Student: The target is a BrnT family toxin, with this sequence: MNLDWDEEKRRATLAHRELDFADCAEVFADVTFEFPDKRKDYGEARTVCIGFLKNRMVAVVYMQRGDTRRIISMRKCNEREIKIYRERLAG

The starting minibinder is: QEFSLEAFEEAGDNISREEFENAIAYLKENPSAYEEISKAFSKMSSKQAKEYKSEFEEVWDSLD

Structure prediction before any mutation:
Amino acid sequence: MNLDWDEEKRRATLAHRELDFADCAEVFADVTFEFPDKRKDYGEARTVCIGFLKNRMVAVVYMQRGDTRRIISMRKCNEREIKIYRERLAG
Amino acid sequence: QEFSLEAFEEAGDNISREEFENAIAYLKENPSAYEEISKAFSKMSSKQAKEYKSEFEEVWDSLD
């Protein structure tokens, strides 16, 4: 599986959130919970992936394009989300 | 209506809906502005500014 992204958005996210889109392969390789991003019609299907990066629960939004995932955003989950999703991810 | 980071920072808790929408339009064309706009929001404390910040973060998270 290959990753793609807008480089300016990757750099800004890394600078401000200390999260690197390039590390999404680590998130995807471990336990995840995924659901469709239905906040609006983006023209192309988007998926929200809840998982872990170095023991931090994160939310990644991506578009699946064949063998490539285009990363749209990556952020830390807030305390409410951590409480809600912890049991889903711990098993 | 042209976005100015300096005017946005100066307005602070008094940012208007128009100023906010100009910031959003600018962000969509200039993703590198996310960090500086986020820093400006972090200095604001009013309820309205926090609501604008939440909306700003949603746009950022959806921006390709």
């Amino acid at each position: 599986m290959n990753l793609d992204w807008d480089e300016e958005k990757r750099r800004a996210t890394l600078a401000h959130r200390e999260l690197d889109f390039a590390d999404c392969a680590e998130v995807f390789a471990d336990v995840t919970f995924e659901f469709p991003d239905k906040r609006k019609d983006y023209g192309e299907a988007r998926t929200v992936c809840i998982g872990f990066l170095k023991n931090r629960m994160v939310a990644v939004v991506y578009m699946q394009r064949g063998d490539t995932r285009r990363i749209i955003s990556m952020r830390k989950c807030n305390e409410r989300e951590i409480k809600i999703y912890r049991e889903r991810l711990a098993g | 209506q042209e976005f100015s980071l300096e005017a946005f920072e100066e307005a602070g808790d008094n940012i208007s809906r128009e100023e906010f929408e100009n910031a959003i339009a600018y962000l969509k064309e200039n993703p590198s502005a996310y960090e500086e706009i986020s820093k400006a929001f972090s200095k604001m404390s009013s309820k309205q500014a926090k609501e604008y910040k939440s909306e700003f973060e949603e746009v950022w998270d959806s921006l390709d």

Tutor: Every structure and outcome here reflects a computed view of the interface, not a laboratory measurement.

Student: Is mutating the binder from D to R at position 61 harmful or helpful?

Tutor: Very harmful, the prediction suggests. Binder D61, in helix 4, forms salt bridges with target R17 and R75 and contacts target S73. With arginine there, the binder has no reliable placement, plausibly because a positive charge now faces two others. The starting design remains the reference.

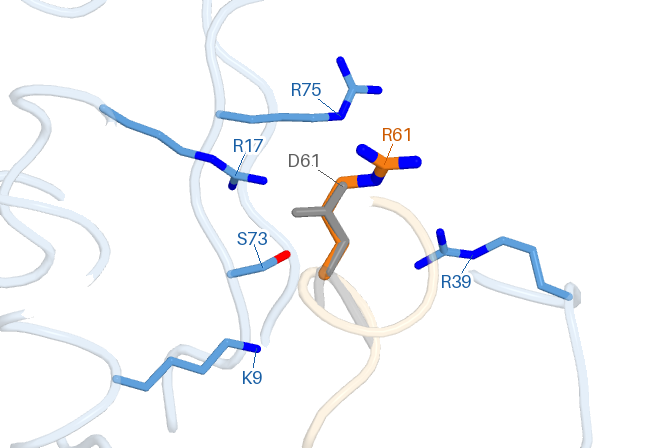
D to R at position 61, overlaid on the reference pose, with the old side chain gray, the new one orange, and target residues including R17, S73 and R75 blue. The close-ups each come from a single predicted structure, whose polar contacts are dashed; a bond that most other predictions lack is treated as absent in the text.

Student: Give me a call on E to W at position 35 with S to D at position 62: keep, cut, or indifferent?

Tutor: Cut; predicted binding worsens. Both positions retain their contacts, and W35 also reaches target H16. However, binder S38 loses touch with H16, and binder Y34 loses its hydrogen bond to target R17. The bulky tryptophan may displace its neighbours, but either mutation could be responsible.

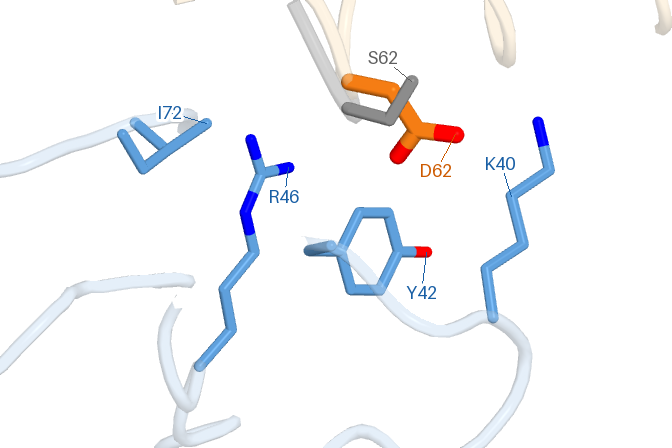
S to D at position 62, near target Y42 and R46.

Student: Would one anticipate weaker predicted binding than the reference with W to F at position 60?

Tutor: No; better binding is predicted. Like the tryptophan, F60 rests against target K9 and A12 and makes a backbone hydrogen bond to K9, but it also packs against target R17. The smaller ring seems to fit this stretch of target helix better. This candidate becomes the reference.

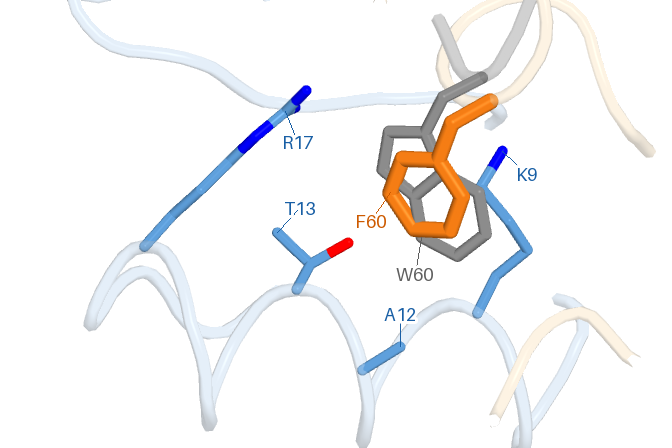
W to F at position 60, beside target K9, A12, T13 and R17.

Student: Does predicted binding survive N to K at position 22 plus P to I at position 31 intact?

Tutor: No, it is predicted to weaken sharply, leaving no dependable pose. In the reference, binder N22 makes no stable target contact, while binder P31, in helix 3, sits against target E8 and K9. That casts suspicion on position 31, though this pair cannot settle it.

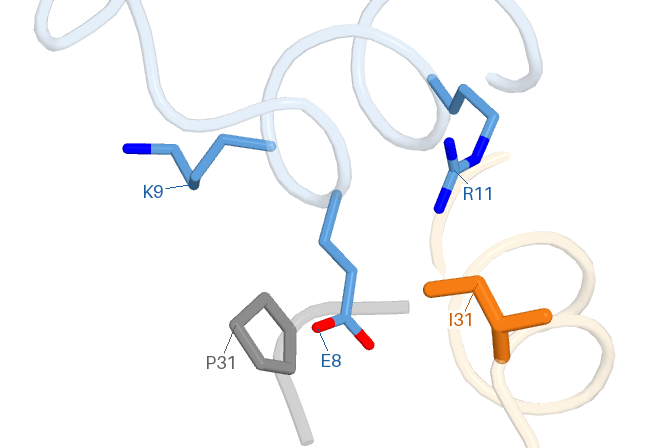
P to I at position 31, overlaid on the reference pose near target E8, K9 and R11.

Student: Is P to I at position 31 with E to V at position 35 harmful or helpful?

Tutor: Very harmful, by the prediction. Binder E35 lies against target A15 and H16 in the reference, so both mutations alter the contact face of helix 3. The candidate cannot be placed confidently, and their effects cannot be separated.

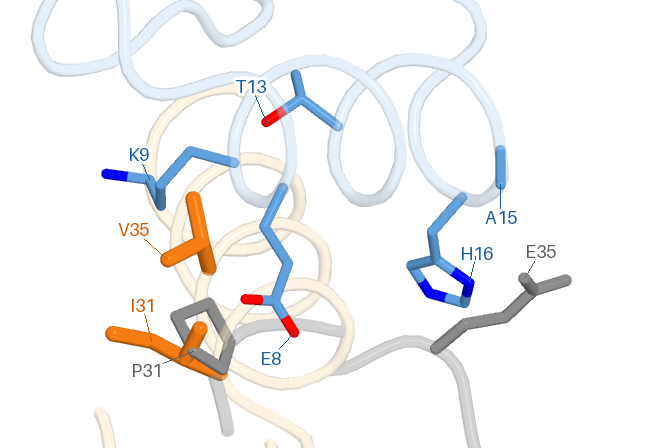
P to I at position 31 and E to V at position 35, overlaid on the reference pose near target E8, K9, A15 and H16.

Student: Keep, cut, or indifferent on F to E at position 60 with D to H at position 61?

Tutor: Cut; expected binding falls steeply, and no convincing complex forms. The binder gives up both the ring and the acid that meet target R17 here, so lost packing and lost charge pairing may each contribute.

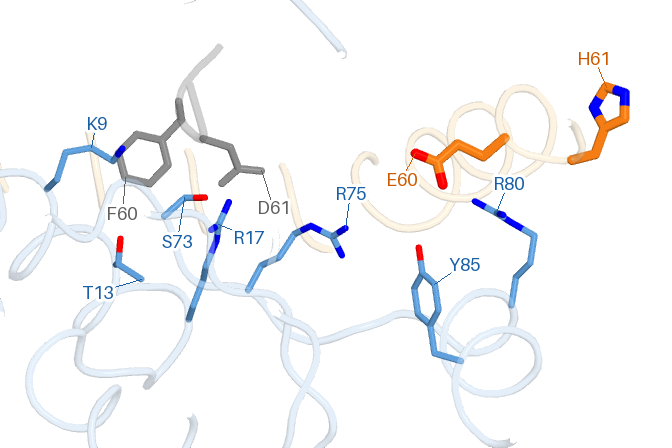
F to E at position 60 and D to H at position 61, overlaid on the reference pose near target K9, R17, S73 and R75.

Student: Would one anticipate weaker modelled binding from P to I at position 31 alone?

Tutor: Yes, far weaker binding is predicted. This mutation suffices to leave the pose uncertain. Proline's compact ring and constrained backbone may seat helix 3 against target E8 and K9 in a way that branched isoleucine cannot.

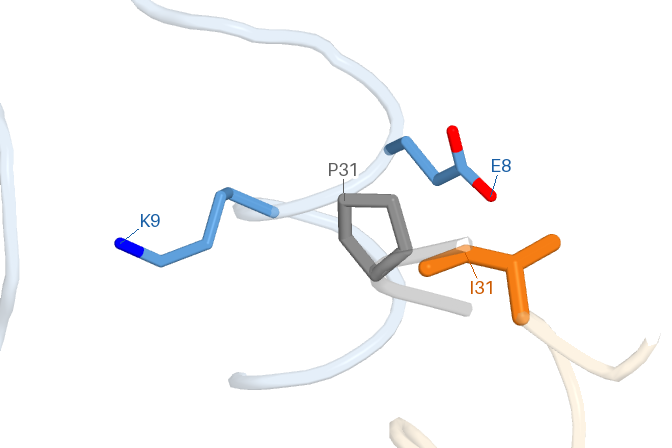
P to I at position 31, overlaid on the reference pose beside target E8 and K9.

Student: Is binding expected to survive S to Y at position 32 plus D to Q at position 64?

Tutor: No, modelled binding drops greatly, with no trustworthy placement. Binder S32 hydrogen-bonds to target E8, while binder D64 forms a salt bridge with target R70 and touches target I72. Tyrosine may be too large, and glutamine lacks the charge; either could explain the loss.

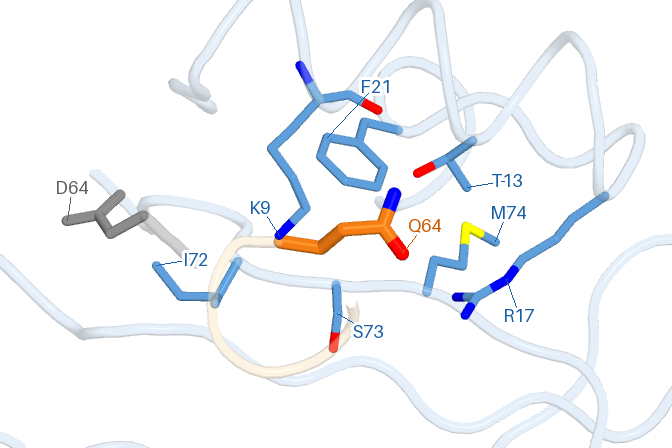
D to Q at position 64, overlaid on the reference pose near target K9, I72 and S73.

Student: What is your call on K to S at position 39?

Tutor: Cut; predicted binding worsens. Binder K39 has no lasting target contact, and serine only grazes target H16. Binder D61 even gains a backbone hydrogen bond to target K9, so the contacts do not explain the decline.

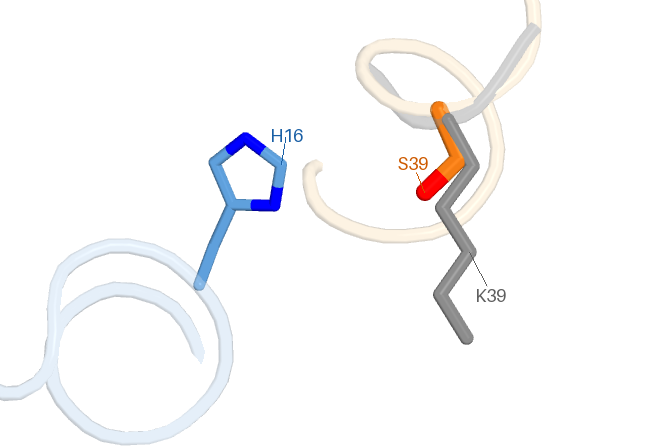
K to S at position 39, near target H16.

Student: Is E to L at position 57 with F to Y at position 60 harmful or helpful?

Tutor: Very harmful, as modelled. Binder E57 has a salt bridge to target R17, which leucine merely brushes. Y60 gains a hydrogen bond to target T13 but stops packing against target K9, A12 and R17. Binder Y34 and S38 lose contacts too. The added hydroxyl may shift the ring, though neither mutation is isolated.

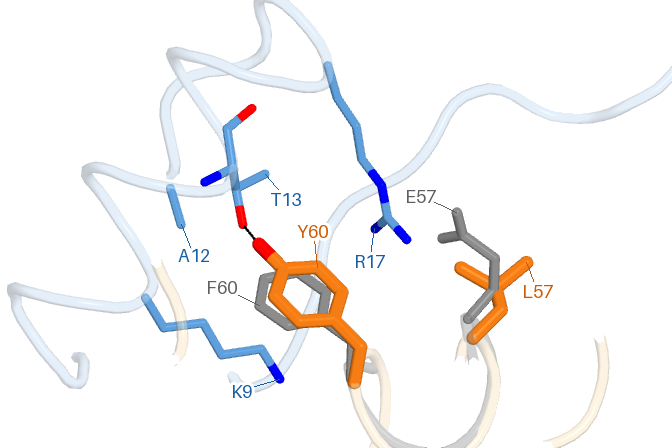
E to L at position 57 and F to Y at position 60, with target K9, A12, T13 and R17.

Student: Would one anticipate weaker computed binding with E to V at position 35 and E to D at position 57?

Tutor: No; much better binding is predicted. Position 35 moves from target A15 and H16 to target A12, a plausible nonpolar match for valine. The shorter D57 has no persistent target contact, so the salt bridge from this position appears dispensable. The credit belongs to the pair, which joins F60 in the new reference.

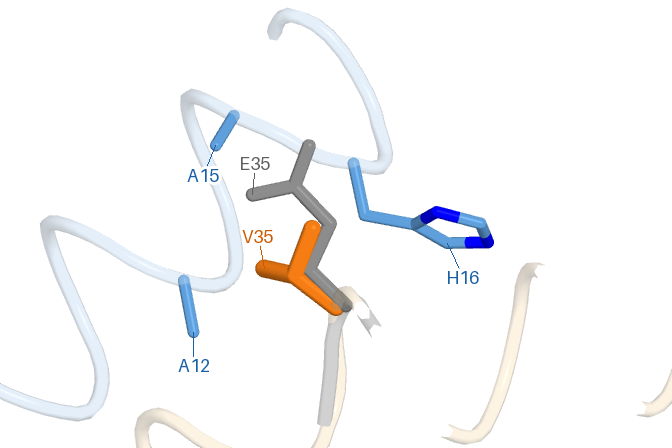
E to V at position 35, beside target A12, A15 and H16.

Student: Does modelled binding survive P to I at position 31 on this reference?

Tutor: No, it weakens severely in the prediction. The proline still lies against target E8 and K9, and replacing it again leaves the pose unresolved. The improvements elsewhere evidently do not compensate.

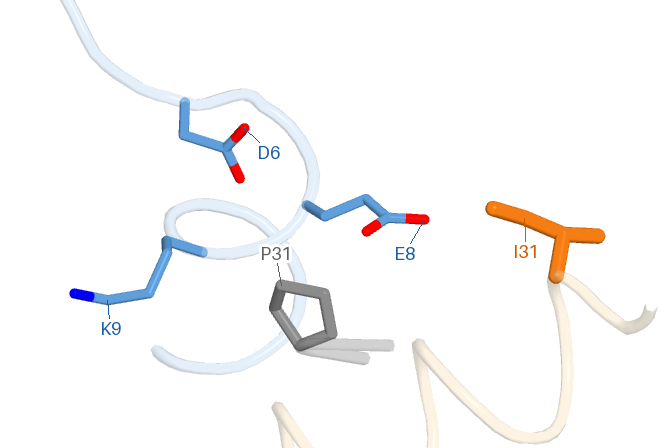
P to I at position 31, overlaid on the reference pose near target D6, E8 and K9.

Student: Is K to Q at position 53 harmful or helpful?

Tutor: Neither, apparently; predicted binding is about level. Neither side chain engages the target consistently, and a new contact between binder L63 and target K9 brings no clear benefit. The reference stays.

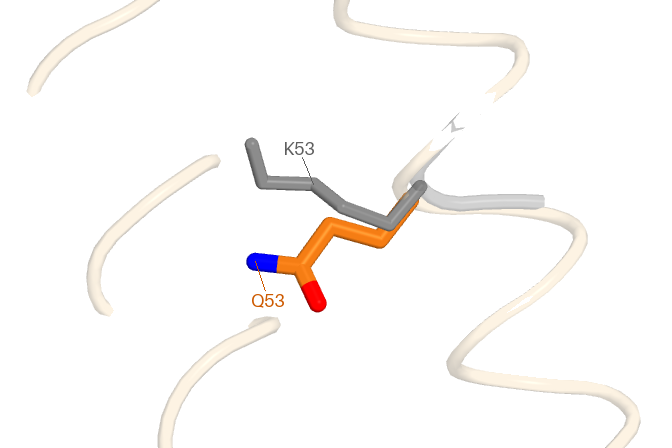
K to Q at position 53, with no target residue close enough to draw.

Student: Keep, cut, or indifferent on S to D at position 4 with P to I at position 31?

Tutor: Cut; computed binding is far worse, with no settled pose. Binder S4 sits in a loop without regular target contact. Losing the proline beside target E8 and K9 is probably explanation enough, so this says little about position 4.

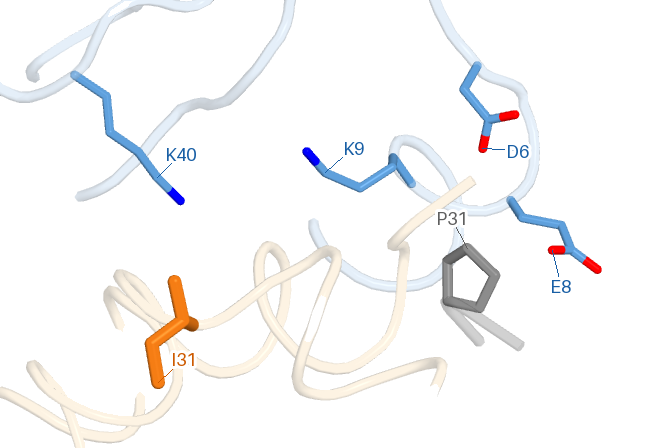
P to I at position 31, overlaid on the reference pose near target D6, E8, K9 and K40.

Student: Would one anticipate weaker predicted binding with F to L at position 60?

Tutor: Yes, much weaker binding is predicted. Leucine retains the contacts with target K9 but loses target A12 and R17, and binder P31 slips away from K9. Hydrophobicity alone seems insufficient without the reach and flat face of the phenyl ring.

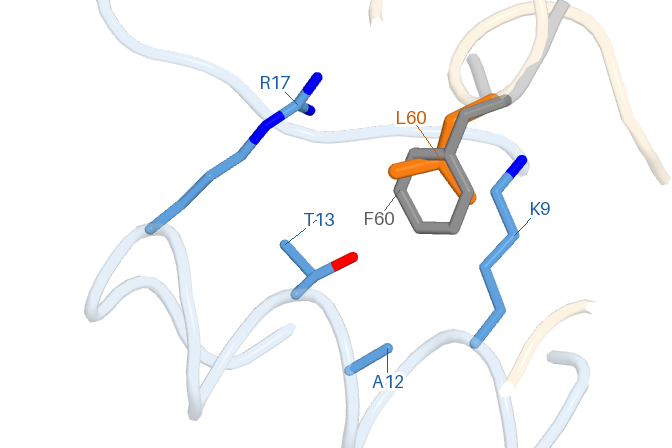
F to L at position 60, beside target K9, A12, T13 and R17.

Student: Does computed binding survive E to K at position 29 plus Q to E at position 48 intact?

Tutor: Yes, it is predicted to be essentially unchanged. Neither position holds a target contact before or after, which may be why the charge changes are tolerated. Target K9 gains packing from binder L63 and loses it from binder P31. Neither mutation is carried forward.

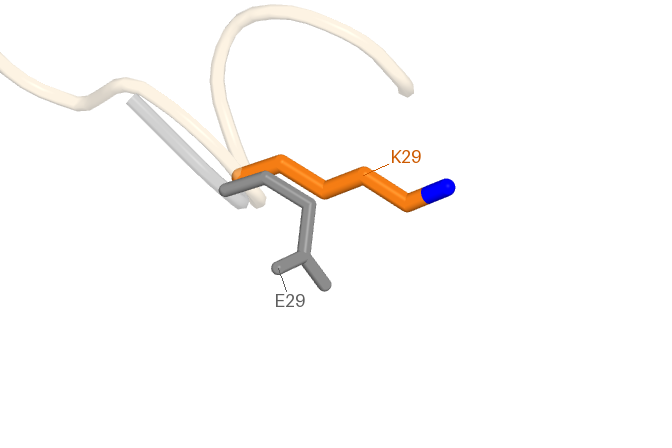
E to K at position 29, with no target residue close enough to draw.

Student: Which design comes out best overall?

Tutor: The one combining E to V at position 35, E to D at position 57 and W to F at position 60. It has a confidently modelled interface and is predicted to bind far better than the start.

Its sequence is: QEFSLEAFEEAGDNISREEFENAIAYLKENPSAYVEISKAFSKMSSKQAKEYKSEFDEVFDSLD

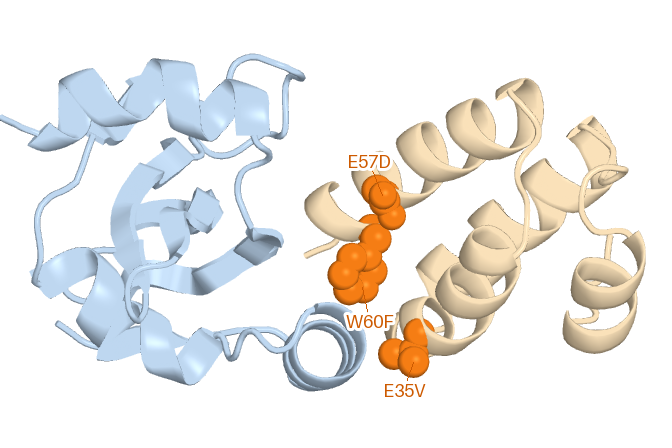
The whole final complex, with the target pale blue, the binder pale orange and the mutated side chains as orange spheres.

Student: What does this target want from a binder?

Tutor: The predictions favor close packing along the target helix from E8 to R17. On binder helix 3, that means proline at 31 against target E8 and K9, Y34 and S38 against target H16, and a hydrogen bond from Y34 to target R17. Valine at 35, meeting target A12, is favored together with aspartate at 57.

At binder position 60, they favor phenylalanine spanning target K9, A12 and R17, ahead of tryptophan or leucine. Acids at 61 and 64 pair with target R17 and R70, while binder S62 and L63 make backbone hydrogen bonds to target R46 and K9.

They argue against isoleucine at 31, leucine at 60, arginine at 61 and, less strongly, serine at 39. Tyrosine or glutamate at 60 and glutamine at 64 also look risky, though each appears only alongside another mutation.